# Side-chain substitutions in a minibinder against a fatty-acid binding domain protein

The starting design was a helical minibinder of 94 residues, set against a lipocalin/cytosolic fatty-acid binding domain-containing protein from Protostomia.

Target sequence: MAAAFAGTWKLVESEKFDEYMKGCGVGLVTRTAANQLKPSQVISVDGDKITIKTLSTFKNTEVSFTLGQEFEETTADGRKMKTTYKMDGDKLVADLKPTKDGDTPSTYVREITPAGMTMTLTVKDVVCLRKYVKE

Starting design: MEEESEEELEIMIEKALKIIKKMYEEVIEELRELGVDEEDIRELRRIVRAIIRKFRKEPKNGINIDALIEEVREFLQSVVIEEIAKKLGEEIKQ

Predicted complex (target, then binder):
Amino acid sequence: MAAAFAGTWKLVESEKFDEYMKGCGVGLVTRTAANQLKPSQVISVDGDKITIKTLSTFKNTEVSFTLGQEFEETTADGRKMKTTYKMDGDKLVADLKPTKDGDTPSTYVREITPAGMTMTLTVKDVVCLRKYVKE
Amino acid sequence: MEEESEEELEIMIEKALKIIKKMYEEVIEELRELGVDEEDIRELRRIVRAIIRKFRKEPKNGINIDALIEEVREFLQSVVIEEIAKKLGEEIKQ
Repeated sequence: MAAAFAGTWKLVESEKFDEYMKGCGVGLVTRTAANQLKPSQVISVDGDKITIKTLSTFKNTEVSFTLGQEFEETTADGRKMKTTYKMDGDKLVADLKPTKDGDTPSTYVREITPAGMTMTLTVKDVVCLRKYVKE
Repeated sequence: MEEESEEELEIMIEKALKIIKKMYEEVIEELRELGVDEEDIRELRRIVRAIIRKFRKEPKNGINIDALIEEVREFLQSVVIEEIAKKLGEEIKQ
């Protein structure tokens, strides 16, 4: 259930994040900065209401939502998206739909593993894997 | 590719790197005035070094140097803006 995602999670491994961001249209400087950061995610769960805070040295974001209910967010790189989070079995899945022509849809999948939490980010044909451990 | 063309590109790149270094040094002073920890300033230094390394390694043909400088300026400005917002949020809570 979604409660399993509650906690503070620290990034420890990242694969293809530069490629993912490039597929999203993120510029070289912003991608380079983002690749150097090791953000934490603070996830709070209250029934079907979830808050995800992403914390790093120079950029903090926060989204709060109800499972199954579409909401608007602005990604860290400034894209406006209409996002829906749902549980698919034990996975927490986000579908991000762009609001402007030219922007590309993407998907987040969070899954609890014995080692921690794995977040898979997909854009176009790029699959990015980021692994977190619970603090 | 003419030898003179390559030499002119190298000169332009070195000028761009000097501009980036100056922008970075000015931002560091601003962050210190805002009370940002030296550990966070060291992280910014690592980020800027990584940007410079990537810029030097990118294929130089077709590079828009002015656009790169502006992207660096925007990034550094966003760092300062984020730290100001954090300080204002702390003052509101107090």

The binder's second and third helices covered two target features: a helical stretch from Leu28 to Gln36, and a loop bearing Thr57 and Phe58. Binder Ile47, Ile51, Val72 and Phe75 lay against the helical stretch, and Glu71 hydrogen-bonded to the backbone at its start. Binder Asp40, Glu43, Leu44, Val79, Glu82 and Lys86 gathered around the loop.

Nothing was measured: all structures were computed, and each effect on binding was judged from a prediction model's assessment of the interface. Every trial altered the binder and was compared with the best design up to that point, termed the reference.

## Trial 1. Positions 44, 54 and 75

With methionine in place of Leu44, asparagine in place of Lys54 and methionine in place of Phe75, predicted affinity fell steeply. Leu44 had rested against target Phe58, and Phe75 against target Val29 and Ala33. Lys54 had lain along target Leu28 and Thr32 while forming a salt bridge with Asp18. The variant could not be placed reliably, and the three effects could not be separated.

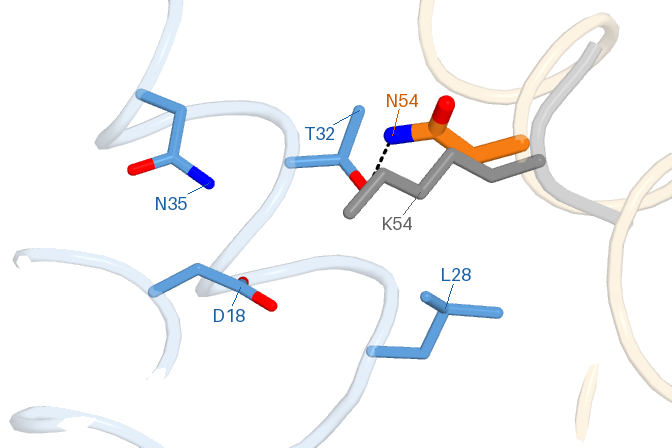
Asparagine (orange) in place of Lys54 (gray), with target Asp18, Leu28, Thr32 and Asn35 in blue. Here and below, any dashes link polar atoms that lie close in one sampled model; a bond that most other predictions lack is treated as absent in the text.

## Trial 2. Positions 40, 83 and 86

A variant carrying alanine in place of Asp40, aspartate in place of Glu83 and tyrosine in place of Lys86 ranked lower. Ala40 still met target Phe58 but no longer Thr57. Position 83 lost its light contact with the same loop, and position 86 its hydrogen bond to the Thr57 backbone. Together, these losses may have loosened the hold on the loop.

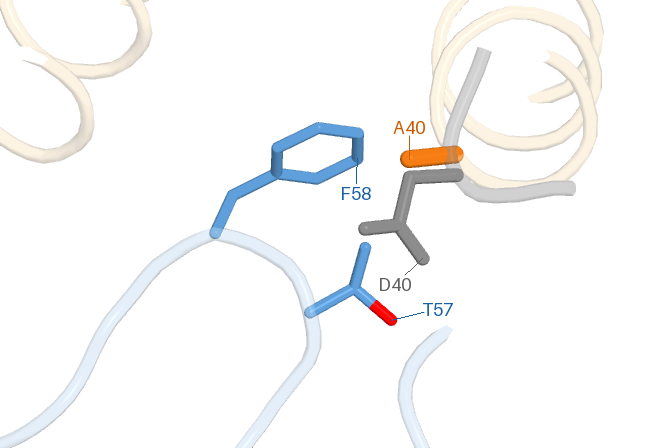
Alanine in place of Asp40, beside target Thr57 and Phe58.

## Trial 3. Position 61

Lysine in place of Asn61, in the second helix, lowered predicted affinity. Neither residue touched the target consistently, so the contacts did not explain the result.

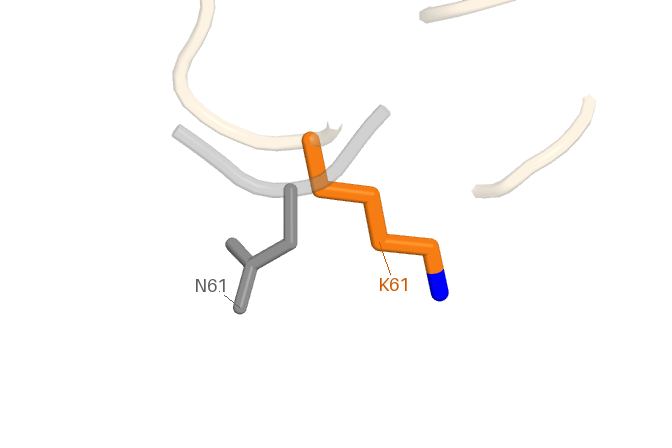
Lysine in place of Asn61, with no target residue near enough to draw.

## Trial 4. Position 86

Methionine in place of Lys86, in the third helix, left the ranking essentially unchanged. The hydrogen bond to the backbone of target Thr57 gave way to glancing contact with Thr57 and Asn60, suggesting that the bond had contributed little.

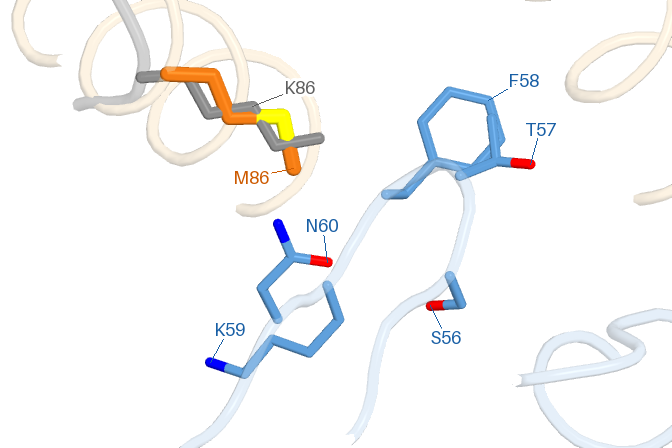
Methionine in place of Lys86, with target Ser56 through Asn60.

## Trial 5. Position 75

Tested alone, methionine in place of Phe75 ranked far lower. The ring had reached from the third helix to target Val29 and Ala33, and without it no dependable binding arrangement emerged. Although methionine is also hydrophobic, its flexible chain probably could not replace a broad, rigid surface over these small residues. This substitution could have sufficed for the fall in trial 1.

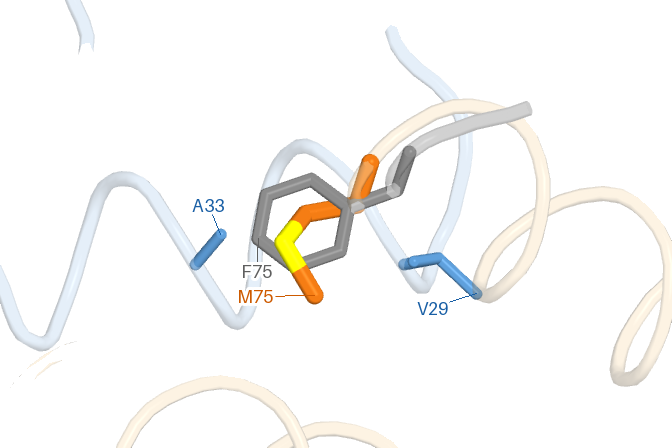
Methionine in place of Phe75, overlaid on the reference pose beside target Val29 and Ala33.

## Trial 6. Position 71

Predicted affinity fell sharply with isoleucine in place of Glu71, in the third helix. The glutamate had hydrogen-bonded to the backbone of target Leu28 and Val29, whereas the variant's placement was uncertain. Amide groups in a helix's first turn lack partners within the helix, and a carboxylate can cap them. Isoleucine cannot, which was the likely cause.

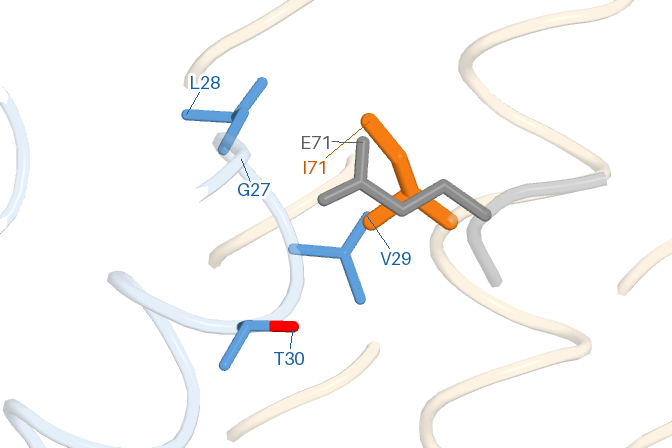
Isoleucine in place of Glu71, overlaid on the reference pose with target Gly27 through Thr30.

## Trial 7. Positions 51, 58 and 72

Threonine in place of Ile51, lysine in place of Glu58 and isoleucine in place of Val72 together ranked far lower. All three original residues had faced the target's helical stretch: Ile51 met Val29 and Thr32, Glu58 met Leu28, and Val72 met Val29. Polarity, charge and bulk changed at once, and no reliable complex was obtained to show which mattered.

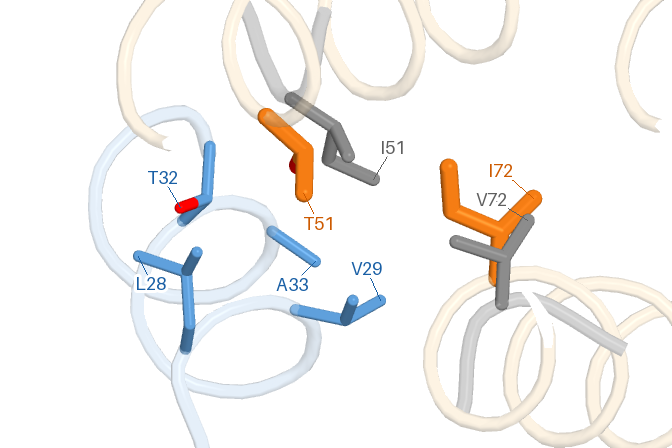
Threonine in place of Ile51 and isoleucine in place of Val72, overlaid on the reference pose with target Leu28, Val29, Thr32 and Ala33.

## Trial 8. Position 72

With threonine in place of Val72, in the third helix, predicted affinity rose markedly. Threonine resembles valine in shape but exchanges a methyl for a hydroxyl, and it only grazed target Val29, against which valine had packed. Binder Phe75 also lost its contact with Val29. Meanwhile, binder Leu68 settled against target Leu28, and binder Glu71 gained a hydrogen bond to target Thr30. The benefit therefore seemed indirect, perhaps a small adjustment that seated the helix cap better. This variant became the reference.

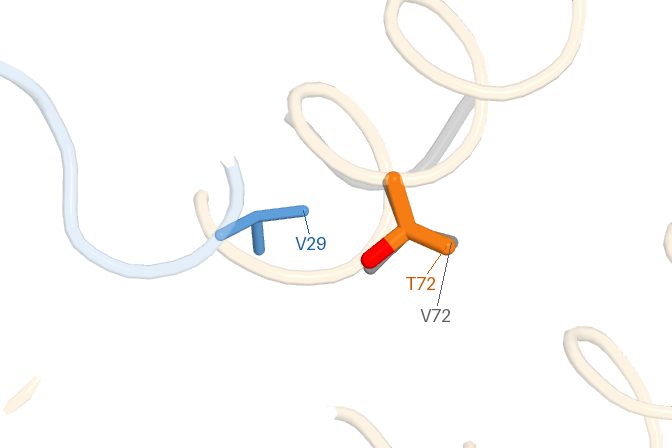
Threonine in place of Val72, beside target Val29.

## Trial 9. Position 86

Arginine in place of Lys86 made no appreciable difference to predicted affinity. In the new reference, lysine merely brushed target Ser56 and Asn60. Arginine kept the positive charge and skimmed more of that segment, but formed no firm contact.

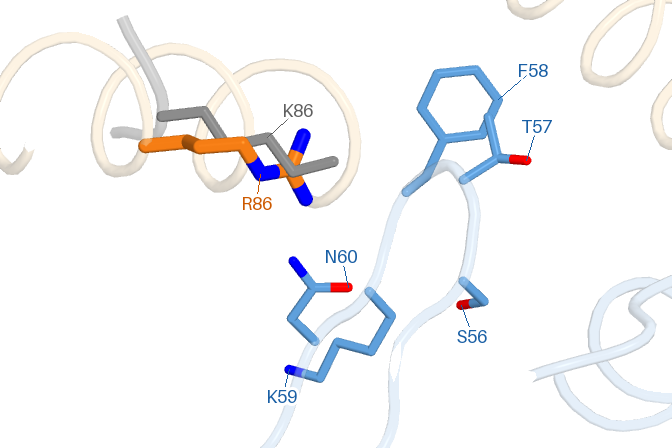
Arginine in place of Lys86, with target Ser56 through Asn60.

## Trial 10. Position 40

The ranking held level with serine in place of Asp40, in the second helix. Serine retained contact with target Phe58 and gave up Thr57, so neither the negative charge nor the Thr57 contact appeared essential here.

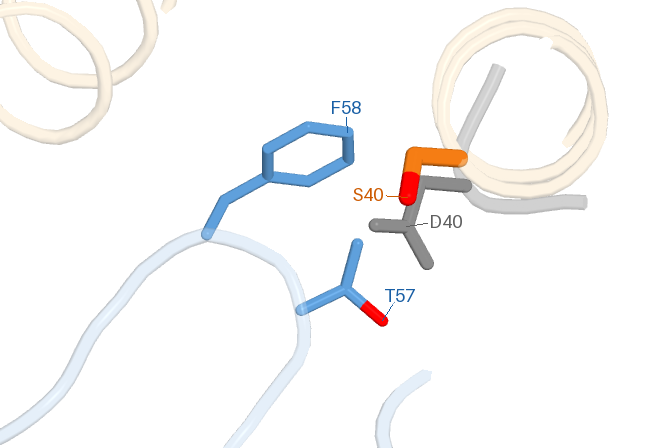
Serine in place of Asp40, beside target Thr57 and Phe58.

## Trial 11. Positions 51, 63 and 86

Combining valine in place of Ile51, alanine in place of Ile63 and leucine in place of Lys86 lowered predicted affinity. Val51 still met target Val29 and Thr32, and position 86 remained peripheral. Target Leu28, however, lost both its packing with binder Leu68 and a faint contact with position 63, in a binder loop. Poorer burial of Leu28 may have outweighed contacts gained elsewhere, though no single substitution could be blamed.

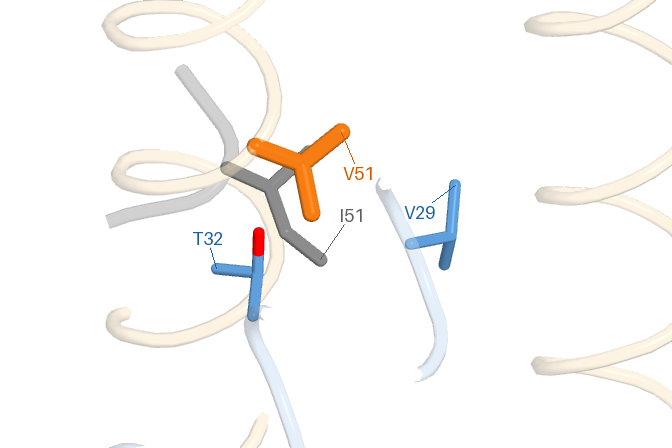
Valine in place of Ile51, facing target Val29 and Thr32.

## Trial 12. Position 68

Valine in place of Leu68, in the third helix, ranked on a par with the reference. The shorter side chain only just reached target Leu28 and Val29, while binder Glu43 gained contact with target Phe58. Losing close packing at position 68 was thus unlikely to explain trial 11 by itself.

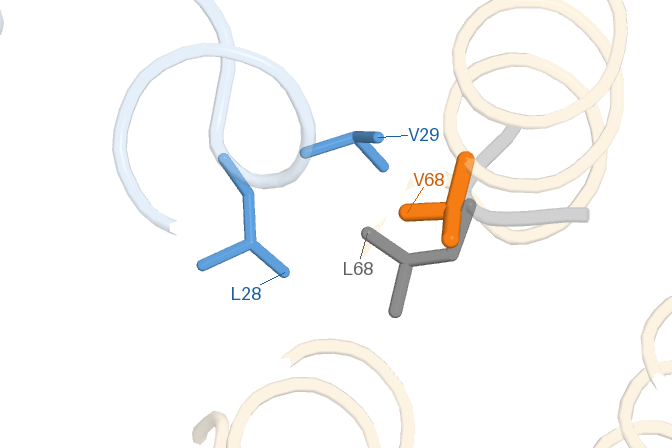
Valine in place of Leu68, near target Leu28 and Val29.

## Trial 13. Position 43

Predicted affinity scarcely moved with aspartate in place of Glu43, in the second helix. Despite being one methylene shorter, aspartate preserved the packing and hydrogen bond with target Thr57. A new hydrogen bond from binder Arg46 to the backbone of target Gln36 brought no evident net benefit.

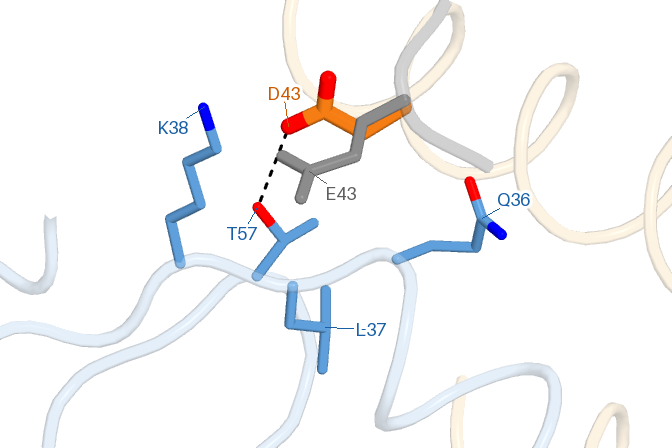
Aspartate in place of Glu43, with target Gln36, Leu37, Lys38 and Thr57.

## Trial 14. Positions 31, 58 and 83

The variant with tyrosine in place of Leu31, aspartate in place of Glu58 and glutamine in place of Glu83 ranked far lower. Binder Glu58 had lain against target Leu28, and Glu83 had grazed target Phe58, while Leu31, in the first helix, had no persistent target contact. The variant could not be positioned with confidence. Shorter reach at position 58 or crowding by tyrosine were possible causes, but neither was isolated.

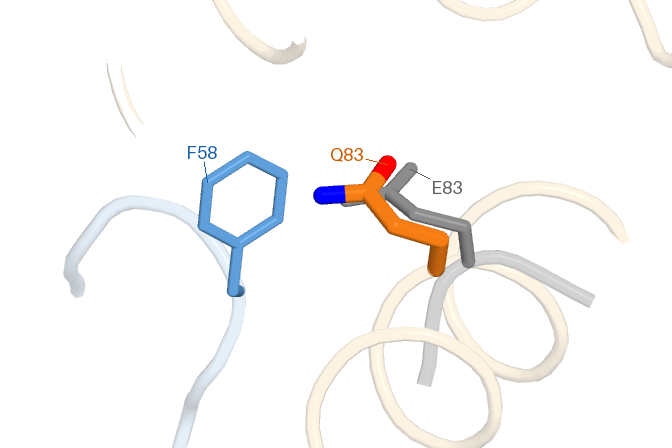
Glutamine in place of Glu83, overlaid on the reference pose beside target Phe58.

## Trial 15. Position 82

Isoleucine in place of Glu82, in the third helix, caused a large fall in predicted affinity. Glutamate had lain against target Phe58 and Lys59 and hydrogen-bonded to the Asn60 backbone. The binder now shifted, leaving isoleucine in faint contact with target Asn35. Binder Asp40 lost target Phe58, and both Leu68's packing and Glu71's hydrogen bond with target Leu28 disappeared. The polar contact at position 82 thus seemed to help orient the whole binder.

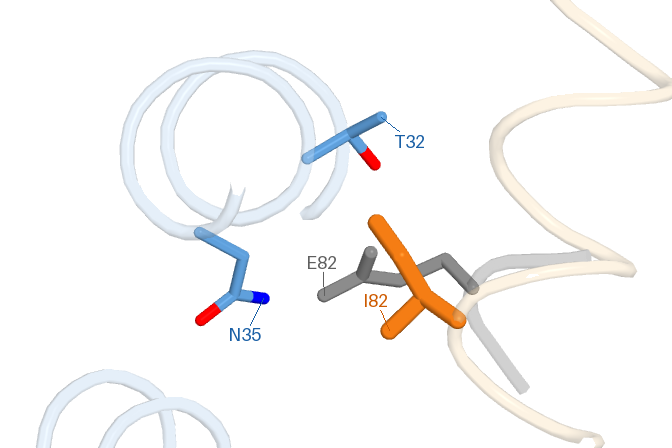
Isoleucine in place of Glu82, with the reference binder overlaid on the variant's pose near target Thr32 and Asn35.

## Trial 16. Positions 40, 50 and 51

Histidine in place of Asp40, tyrosine in place of Ala50 and leucine in place of Ile51, all in the second helix, ranked far lower. His40 kept target Thr57 but lost Phe58, Tyr50 met target Thr32 instead of Gln36, and Leu51 retained its predecessor's partners. Although some contacts formed elsewhere, binder Glu58 and Leu68 both lost their packing against target Leu28. The added bulk may have disturbed the fit.

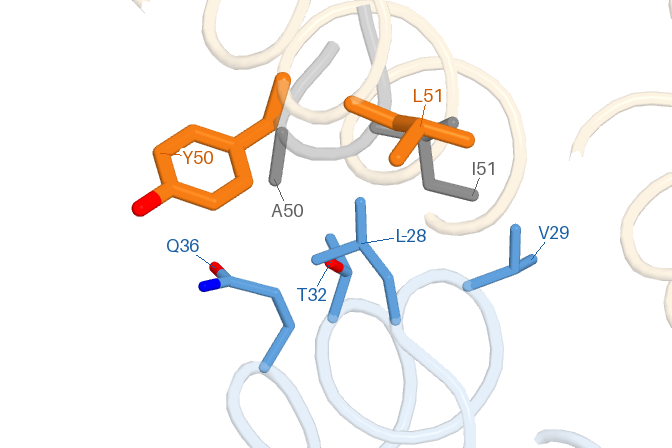
Leucine in place of Ile51 and tyrosine in place of Ala50, with target Leu28, Val29, Thr32 and Gln36.

## Trial 17. Position 71

With lysine in place of Glu71, predicted affinity fell steeply. The glutamate had hydrogen-bonded to the backbone of target Leu28, Val29 and Thr30, and to the Thr30 side chain. No trustworthy placement was found for the variant. Lysine cannot accept these bonds, and its charge is ill suited to the partially positive start of a helix. As in trial 6, loss of the cap was the probable explanation.

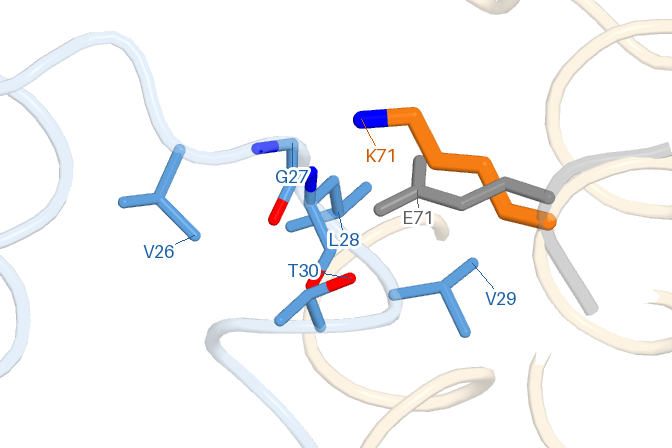
Lysine in place of Glu71, overlaid on the reference pose with target Val26 through Thr30.

## Trial 18. Positions 32, 75 and 86

A variant carrying lysine in place of Arg32, tyrosine in place of Phe75 and arginine in place of Lys86 ranked higher. Tyr75 maintained aromatic packing against target Ala33, while neither Lys32, in the first helix, nor Arg86 engaged the target steadily. Binder Leu31 gained contact with target Phe58, and Glu43 lost its hydrogen bond to target Thr57. Fuller burial of Phe58 may have helped. Arg86 alone had been neutral, but the gain could not be assigned to one substitution. All three were carried into the new reference.

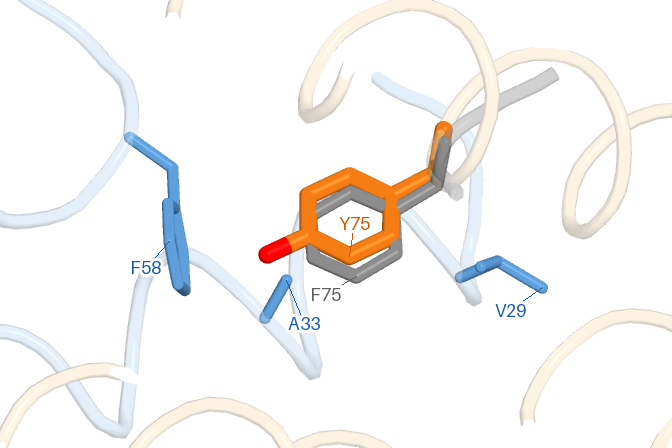
Tyrosine in place of Phe75, with target Val29, Ala33 and Phe58.

## Trial 19. Positions 25, 51 and 83

With alanine in place of Glu25, leucine in place of Ile51 and alanine in place of Glu83, predicted affinity fell. Position 25, in the first helix, stayed outside the interface, and Leu51 still met target Val29 and Thr32. Target Phe58 lost its packing with binder positions 31, 40 and 83, although it gained binder Ile47. Thinner coverage of that ring was a plausible cause, as was the altered branching at position 51.

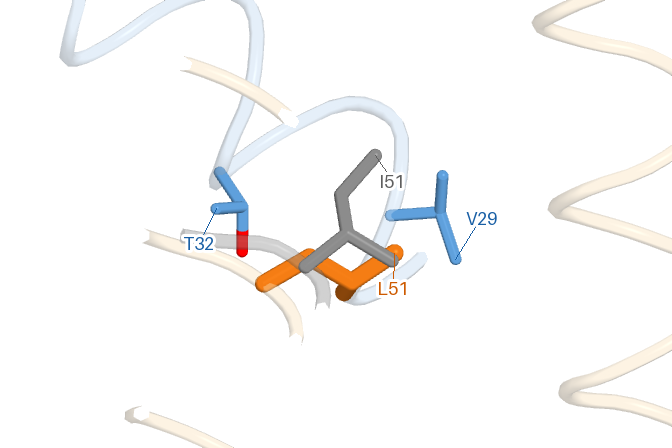
Leucine in place of Ile51, facing target Val29 and Thr32.

## The best design and the target's preferences

The design from trial 18 was the best overall and ranked far higher than the starting design. It carried lysine in place of Arg32, threonine in place of Val72, tyrosine in place of Phe75 and arginine in place of Lys86, and its interface was predicted with confidence.

Final design: MEEESEEELEIMIEKALKIIKKMYEEVIEELKELGVDEEDIRELRRIVRAIIRKFRKEPKNGINIDALIEETREYLQSVVIEEIARKLGEEIKQ

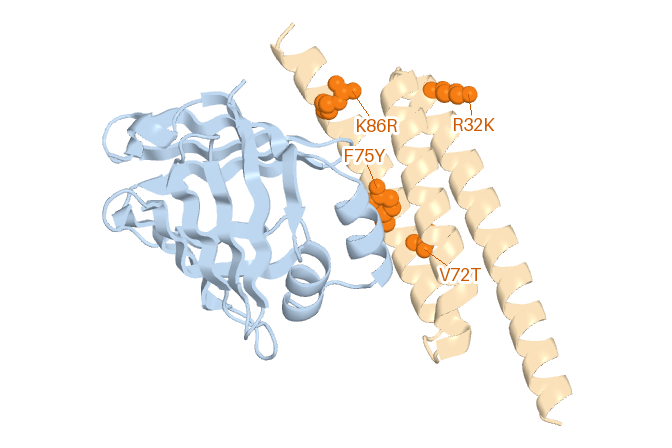
The final complex, with the target pale blue, the binder pale orange and the substituted side chains as orange spheres.

At the target's helical stretch, the predictions favored a capping glutamate at binder position 71, threonine rather than valine at 72, and an aromatic ring at 75 over target Ala33. Isoleucine remained the safest choice at 51, against target Val29 and Thr32: every variant replacing it ranked lower, though each also carried other substitutions.

At the target's loop, the predictions favored binder Glu82 bonded to the backbone of neighboring Asn60, with binder Leu31, Asp40, Leu44, Val79 and Glu83 surrounding target Phe58. The binder tolerated serine at 40, aspartate at 43, valine at 68, and methionine or arginine at 86. The clearest choices to avoid, according to the predictions, were a hydrophobic or positive residue at 71, methionine instead of the ring at 75, and isoleucine at 82.